Scientist: The target is a putative PIN family toxin from a Sphaerochaeta toxin-antitoxin system, possibly a single domain of it. Its site is a mostly helical surface, with hydrophobic side chains bordered by charged ones.

The target sequence is MRRLFVVIDTNVLVSAMIKYDSNPGQVIEFAFKGEFIPVLNEQIVSEYKEVLARPKFKLTEELISFIIDGIVDKAVMIEAEEIKIDMPDPKDVVFYAVTMEAKKLTDTYLVTGNLKHFPSRSFIVTPKQLLEVLSLRR

The starting minibinder is SREKRIALAREMLEFLKEAYGDPFSLEGSDEEMSDEEIDYWYEKIEELYEELKKDKSKKARYIANMLTVLRLLFIWLKSQ

Computed backbone of the complex, before any changes:
């Protein structure tokens, strides 16, 4: 059975860094373990680097690189054409666009901590919902 | 590299010893870490986290956040 493609909204990474024992934390651990295939592009990677550099996390550049590399090592890079869609945060358009491009290839989910930022779609899920999907596919 | 990430893990373990006391007595090389040692530290991180969940201080929350990074390091090391 093919492994699932997952686009990870940046707020999931942020939440994982804030709460050790949390559903976002488990999503990031599963990405490190290769339980799913993260889908990225250069803009998403750049956004991950930006948020991890926030002073409250007190992460050195070496630790930031380690976290990013752990996700990238398991990921595929997919560029997507811009999609013209109204979203509360324009920065979220890239996550939706990459998700739609990845869906052309195989089953793809977008995982986000804030569903309000995206259209209502069955493949746009919370961390808890993603973990439930992954458990059923085992 | 594996050696670089072992050194990083040991740096973070030393930080935890200084910040929260010395719950760990193991010494090791920055260049090598056996599967048994990795398993040992992974279990100790889990034990420490369970204790930290009971402590609501800002110091305990900061240490718990750093455990997230350390846990990811050991997950990576175990997958090599």
């Amino acid at each position: 059975m093919r492994r699932l493609f997952v686009v990870i909204d940046t707020n999931v990474l942020v939440s994982a860094m804030i709460k050790y024992d949390s559903n976002p934390g488990q999503v990031i651990e599963f990405a490190f373990k290769g339980e799913f295939i993260p889908v990225l592009n250069e803009q998403i990677v750049s956004e991950y680097k930006e948020v991890l550099a926030r002073p409250k996390f007190k992460l050195t550049e070496e630790l930031i690189s380690f976290i990013i590399d752990g996700i990238v090592d398991k990921a595929v890079m997919i560029e997507a054409e811009e999609i013209k869609i109204d979203m509360p945060d324009p920065k979220d358009v890239v996550f939706y666009a990459v998700t739609m491009e990845a869906k052309k290839l195989t089953d793809t989910y977008l995982v986000t901590g804030n569903l309000k930022h995206f259209p209502s779609r069955s493949f746009i899920v919370t961390p808890k919902q993603l973990l439930e999907v992954l458990s059923l596919r085992r | 590299s594996r050696e670089k990430r072992i050194a990083l893990a040991r740096e973070m373990l030393e930080f935890l010893k200084e910040a929260y006391g010395d719950p760990f007595s193991l010494e090791g090389s920055d260049e090598e870490m056996s599967d048994e040692e990795i398993d040992y530290w992974y279990e100790k991180i889990e034990e420490l986290y369970e204790e930290l969940k009971k402590d609501k201080s800002k110091k305990a929350r900061y240490i718990a956040n750093m455990l997230t990074v350390l846990r990811l390091l050991f997950i990576w090391l175990k997958s090599q």

How do they fit together?

Colleague: These structures and binding effects are all model predictions, with no experiment behind them. The binder's third helix lies against the target's Ile28, Phe32 and Phe66. Its first helix reaches target Glu62, Leu63 and Asp69, and its second meets the loop carrying target Tyr20 and Asp21.

Scientist: Each step modifies the parent sequence, meaning the best design so far. What does swapping binder Leu73 to Ile do?

Colleague: It ranks lower. Leu73 rests against target Phe66, and with Ile the binder cannot be placed reliably. Ile is just as hydrophobic but branches nearer the backbone, so shape may matter here.

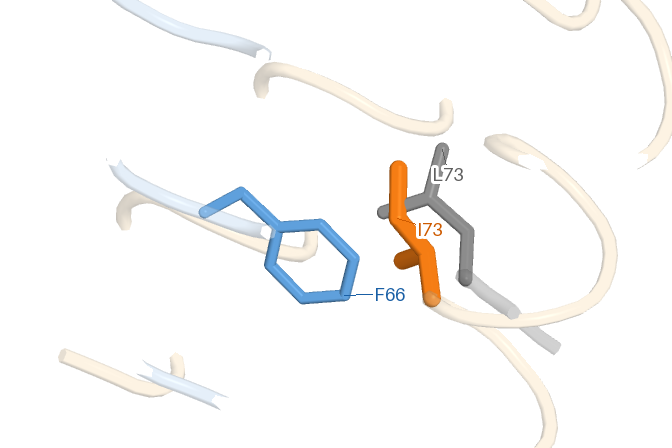
Binder Leu73 to Ile beside target Phe66, with the old side chain gray, the new one orange and target residues blue. In every panel, a dashed line is a polar contact in that particular model; the text counts only contacts that most of the models share.

Scientist: And binder Leu72 to Met?

Colleague: The modelled interface deteriorates. Leu72 nestles among target Ile28, Glu29, Phe32 and Phe66, while the Met version has no dependable placement. A longer, more flexible chain may fill that hollow less snugly.

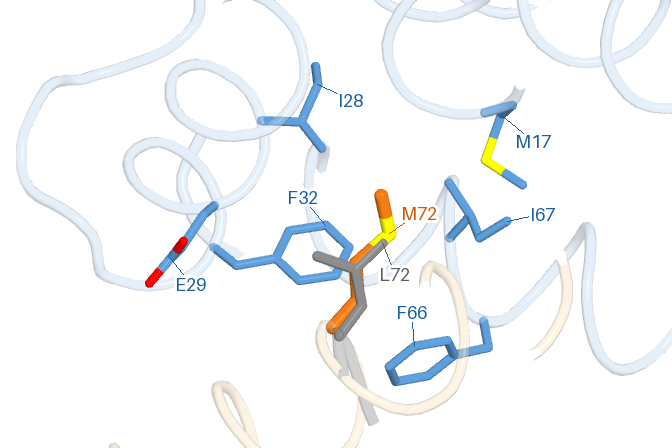
Binder Leu72 to Met near target Ile28, Glu29, Phe32 and Phe66.

Scientist: What about binder Tyr49 to Ile, Arg71 to Val and Ile75 to Trp together?

Colleague: That underperforms in silico. In the parent, Tyr49 and Arg71 touch target Tyr20, and Ile75 lies against target Glu29, Phe32 and Lys33. The variant's docking is uncertain, and no single swap can be blamed.

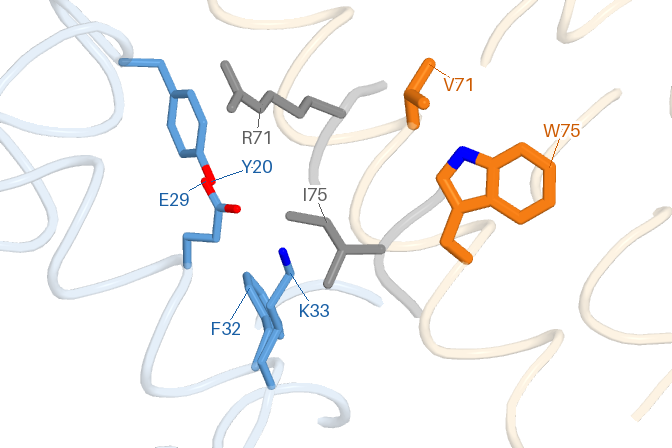
Binder Ile75 to Trp and Arg71 to Val near target Tyr20, Glu29, Phe32 and Lys33.

Scientist: Suppose only binder Arg71 changes, to Tyr?

Colleague: Computed binding goes down, and the pose becomes unreliable. Arg71 hydrogen-bonds to target Tyr20 and forms a salt bridge with target Glu29. Tyr has no positive charge to offer, which may be the cost.

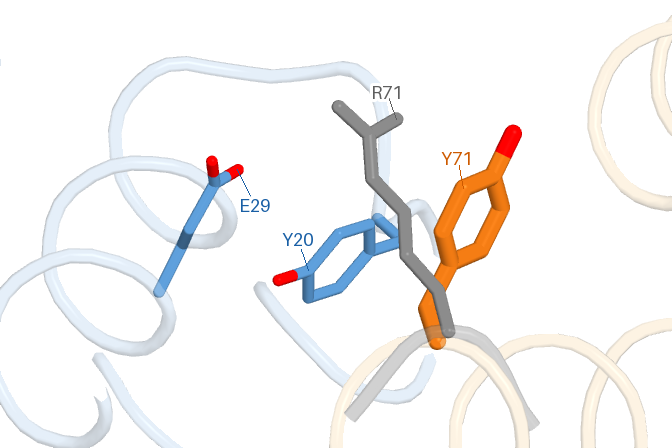
Binder Arg71 to Tyr beside target Tyr20 and Glu29.

Scientist: What happens with binder Glu11 to Arg?

Colleague: The design ranks higher and becomes the parent sequence. Glu11 has no consistent partner on the target, whereas Arg forms a salt bridge with target Glu62. Reversing the charge apparently puts a nearby acid to use.

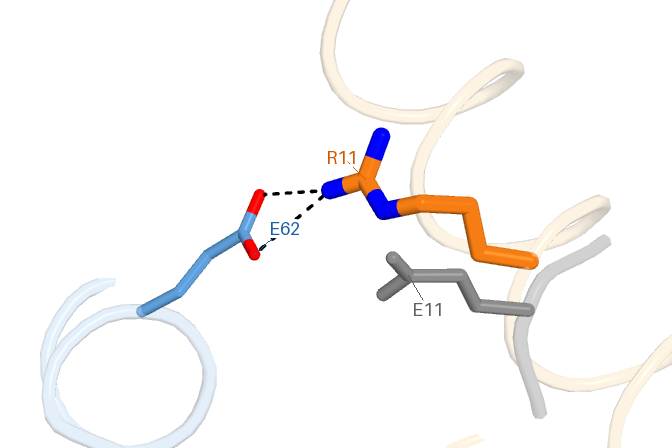
Binder Glu11 to Arg beside target Glu62.

Scientist: How does binder Ile75 to Asn fare?

Colleague: The modelled interaction gets much weaker. Ile75 covers target Phe32 and touches Glu29 and Lys33, but with Asn no trustworthy arrangement emerges. A small polar amide is probably poor cover for an aromatic ring.

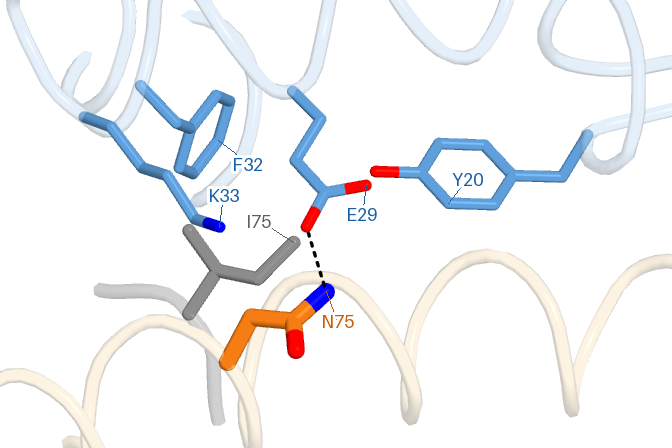
Binder Ile75 to Asn near target Glu29, Phe32 and Lys33.

Scientist: Take binder Lys4 to Leu, Leu8 to Lys and Leu72 to Met.

Colleague: Together they rank far lower, with no reliable pose. Lys4 only grazes target Glu62, but Leu8 lies against target Glu62 and Leu63. Met72 already underperforms alone, and putting a charge beside Leu63 may add to the damage.

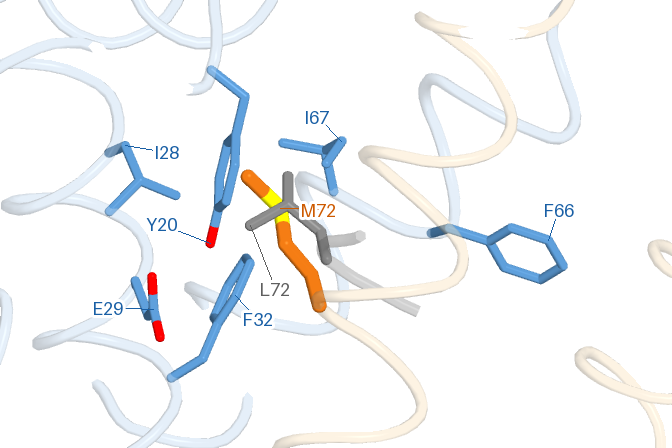
Binder Leu72 to Met near target Ile28, Phe32 and Phe66.

Scientist: And binder Tyr42 to Phe with Arg71 to Ala?

Colleague: The pair underperforms in silico. Phe42 loses Tyr's faint contact with target Glu29. Ala71 still touches target Tyr20, but Arg's hydrogen bond and salt bridge are gone. New contacts elsewhere apparently don't compensate, consistent with Arg71 being useful, though both swaps could contribute.

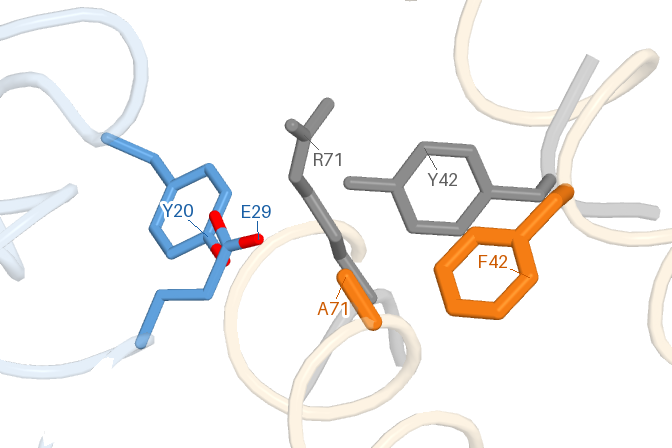
Binder Arg71 to Ala and Tyr42 to Phe near target Tyr20 and Glu29.

Scientist: What does binder Tyr62 to Val do?

Colleague: Computed binding goes down. The Tyr ring leans on target Lys58, while Val makes no lasting contact. Lysine's long hydrocarbon stem can pack against a ring, and Val is probably too short to reach it.

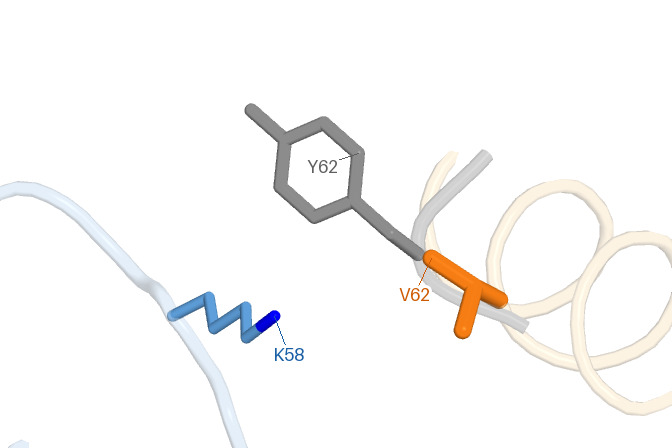
Binder Tyr62 to Val beside target Lys58.

Scientist: How about binder Asn65 to Ile?

Colleague: The modelled interface improves, so Ile65 is kept. Asn only brushes target Met17 and Lys56, whereas Ile settles against target Met17 and Phe57. Those nonpolar neighbours likely prefer a hydrocarbon to an amide.

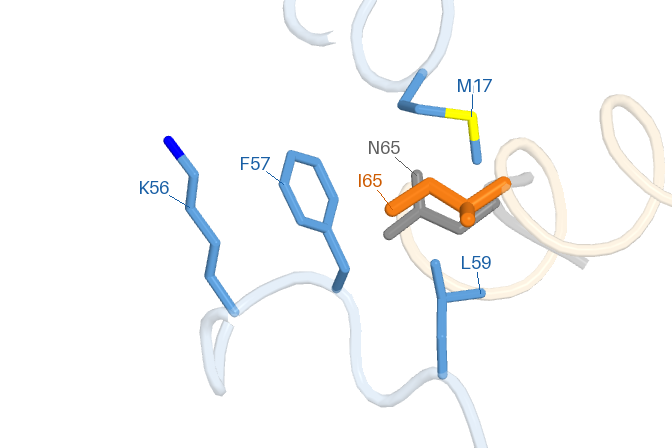
Binder Asn65 to Ile among target Met17, Lys56, Phe57 and Leu59.

Scientist: And binder Leu8 to Tyr?

Colleague: That ranks much lower. Tyr keeps Leu's contacts with target Glu62 and Leu63 and adds a hydrogen bond to target Thr60. However, binder Met66 loses target Leu63, and binder Val69 loses target Phe66. The bulky ring may disturb neighbouring packing.

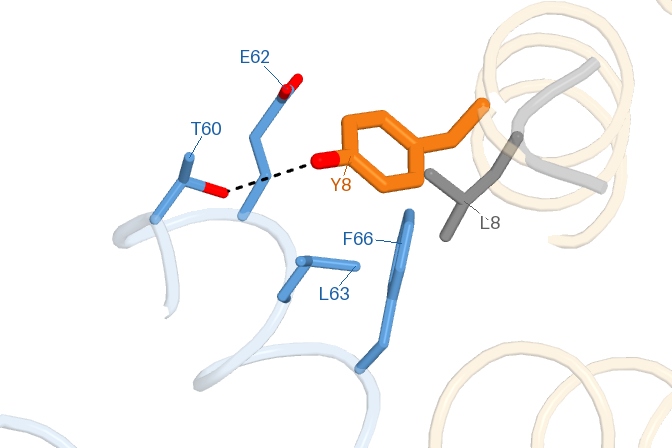
Binder Leu8 to Tyr near target Thr60, Glu62, Leu63 and Phe66.

Scientist: What comes of binder Ser1 to Met with Arg5 to Tyr?

Colleague: The pair outperforms the parent in silico and replaces it. Met1 skims target Asp69, where Ser has no regular contact. Tyr5 trades Arg's salt bridge with Asp69 for a hydrogen bond and packing, while still touching target Phe66. Binder Trp76 and Ser79 gain hydrogen bonds to target Asp73 and Lys74, respectively, though binder Arg71 and Leu72 lose some contacts. The credit can't be divided between the swaps.

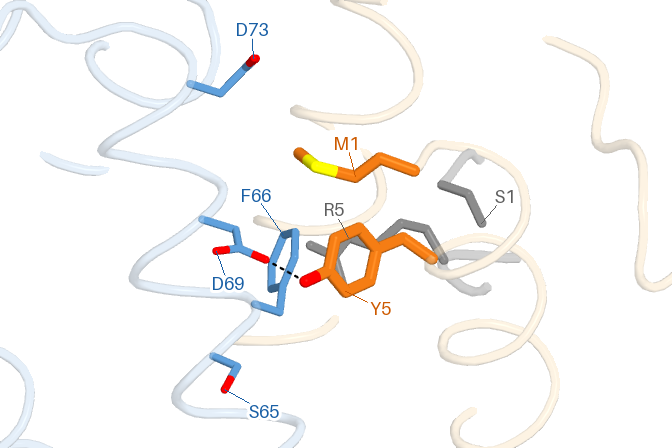
Binder Arg5 to Tyr and Ser1 to Met near target Phe66, Asp69 and Asp73.

Scientist: Consider binder Tyr5 to Met, Met12 to Leu and Trp76 to Tyr.

Colleague: Computed binding goes down sharply. Leu12 keeps Met's contact with target Leu63. Met5 and Tyr76 both still touch target Phe66, but position 5 loses target Asp69, and position 76 loses target Phe32 and Asp73. The original rings, which both pack and hydrogen-bond, may be what is missed.

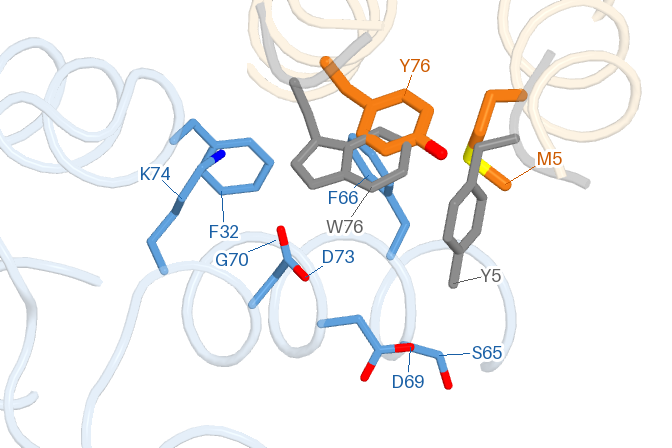
Binder Trp76 to Tyr and Tyr5 to Met near target Phe32, Phe66, Asp69 and Asp73.

Scientist: What about binder Ser79 to Asp?

Colleague: It ranks lower. Ser's hydrogen bond to target Lys74 becomes a salt bridge, and elsewhere some contacts appear while others vanish. They don't clearly explain the result, although target Asp73 next door might disfavor another acid.

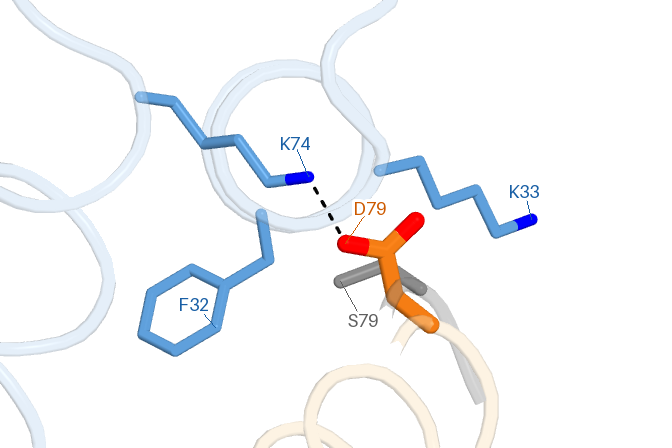
Binder Ser79 to Asp near target Phe32, Lys33 and Lys74.

Scientist: And binder Trp41 to Asn, Ile45 to Val and Met66 to Gln?

Colleague: The modelled interaction gets stronger, and all three carry forward. Positions 41 and 45 make no stable target contact before or after. Gln66 exchanges Met's packing against target Leu63 for a hydrogen bond to the backbone of target Lys58, and binder Ile65 picks up target Met17 and Leu59. Anchoring that loop may help, but the other swaps could act through the binder's fold.

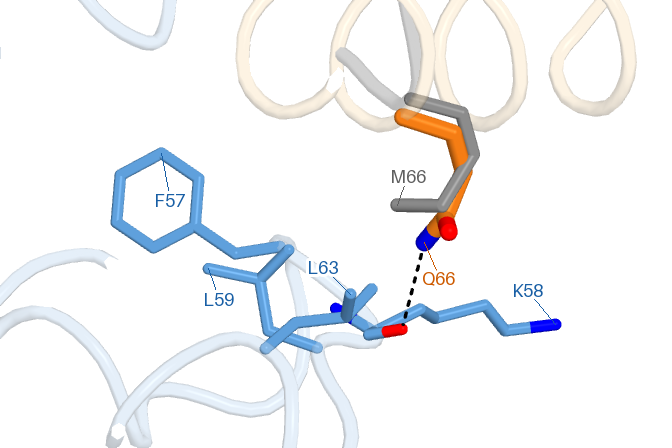
Binder Met66 to Gln near target Phe57, Lys58, Leu59 and Leu63.

Scientist: What happens with binder Leu73 to Asp?

Colleague: The modelled interface deteriorates badly. Asp still touches target Phe66, but burying a carboxylate against that ring is probably costly. Binder Tyr5 also loses target Asp69, and binder Arg71 loses a salt bridge it now has with target Asp21.

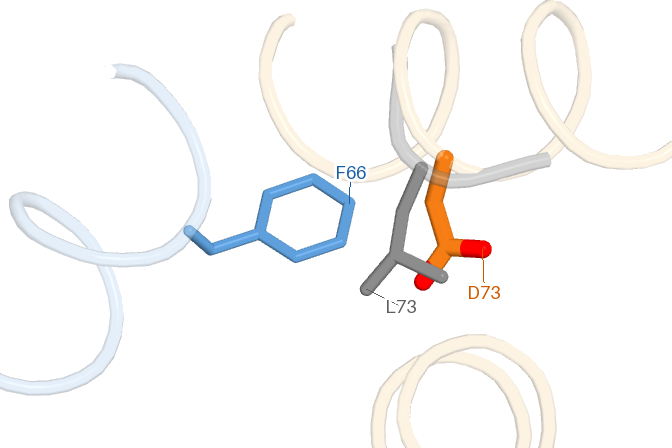
Binder Leu73 to Asp beside target Phe66.

Scientist: How do binder Lys53 to Leu, Gln66 to Arg and Val69 to Thr fare?

Colleague: They underperform by a wide margin in silico. Leu53 touches target Asp21 but cannot keep Lys's salt bridge, and Arg66 loses the backbone hydrogen bond to target Lys58. Thr69 retains Val's contacts with target Leu63 and Ile67, while bringing a hydroxyl into nonpolar surroundings. Any of these could contribute.

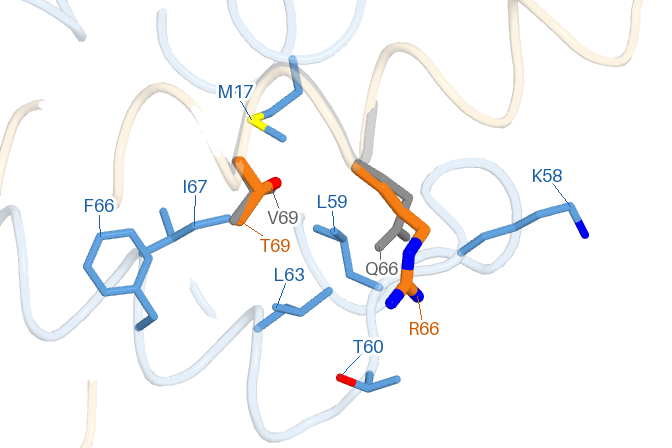
Binder Val69 to Thr and Gln66 to Arg near target Lys58, Leu63 and Ile67.

Scientist: And binder Lys4 to Leu, Gln66 to His and Val69 to Ala?

Colleague: This set ranks far lower. Position 4 stays marginal, shifting from target Asp69 to Glu62. His66 merely brushes target Lys58 and its neighbours, without the hydrogen bond, and Ala69 keeps target Leu63 but loses Ile67. Lost anchoring and thinner packing are both plausible causes.

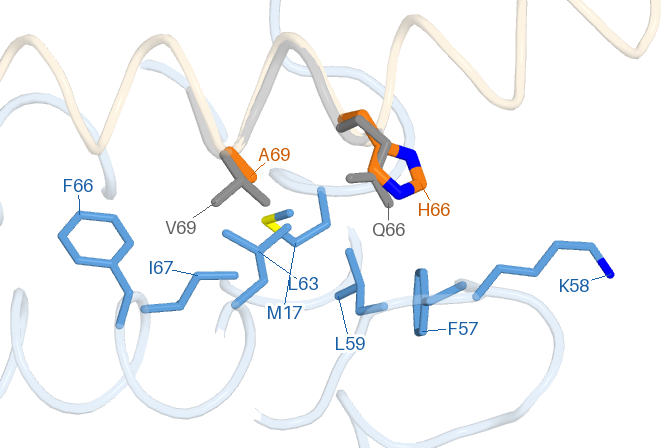
Binder Val69 to Ala and Gln66 to His near target Lys58, Leu63 and Ile67.

Scientist: What does binder Arg11 to Tyr do?

Colleague: Computed binding goes down steeply. The salt bridge with target Glu62 disappears, Tyr finds no regular partner, and binder Met1 and Tyr49 lose contacts too. Since Arg outranks both Glu and Tyr here, its positive charge probably matters.

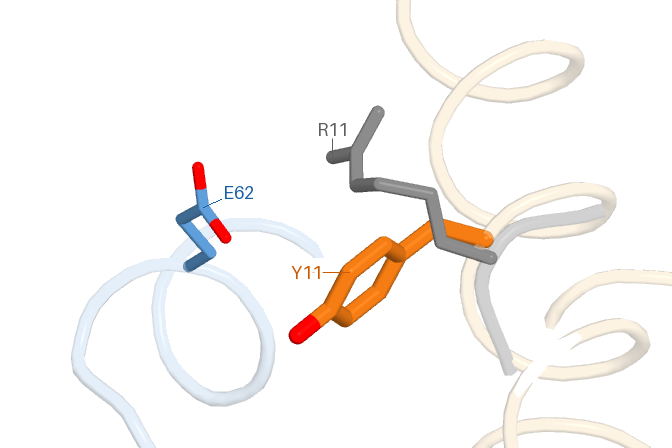
Binder Arg11 to Tyr beside target Glu62.

Scientist: Which design comes out best overall?

Colleague: The one carrying Ser1 to Met, Arg5 to Tyr, Glu11 to Arg, Trp41 to Asn, Ile45 to Val, Asn65 to Ile and Met66 to Gln. It ranks far higher than the start, and its interface is predicted with confidence.

Its sequence is MREKYIALARRMLEFLKEAYGDPFSLEGSDEEMSDEEIDYNYEKVEELYEELKKDKSKKARYIAIQLTVLRLLFIWLKSQ

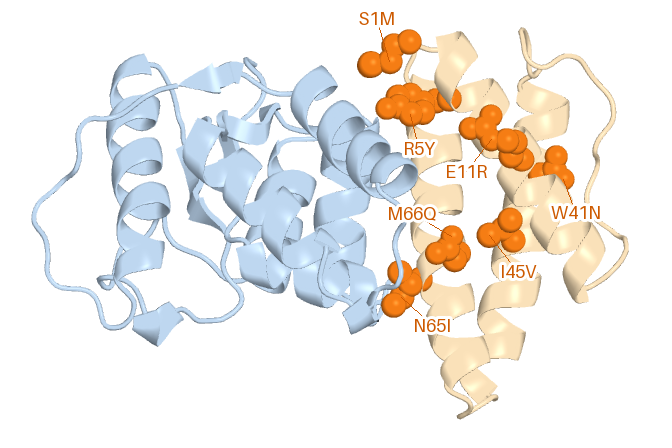
The whole final complex, with the target pale blue, the binder pale orange and side chains that differ from the start as orange spheres.

Scientist: So what does this target want from a binder?

Colleague: The predictions favor a closely fitted hydrophobic core. Binder Leu72, Leu73, Ile75 and Trp76 cover the target patch of Ile28, Phe32 and Phe66. Binder Leu8 and Val69 meet target Leu63, Ile65 meets target Met17 and Phe57, and Tyr62 supplies a ring for target Lys58.

Around that core, they favor positive side chains facing target acids: binder Arg11 for Glu62, and Lys53 and Arg71 for Asp21. Hydrogen bonds from binder Tyr5 to target Asp69, Trp76 to target Asp73 and Gln66 to the target's Lys58 backbone also feature, though the evidence for these and for Lys53 comes from combined swaps.

They argue against polar side chains at binder positions 73 and 75, a bulky ring at 8, an acid at 79, and removing the charge at 11 or 71. Even conservative swaps at Leu72 and Leu73 rank lower, and an added hydrogen bond or salt bridge is no guarantee of better predicted binding.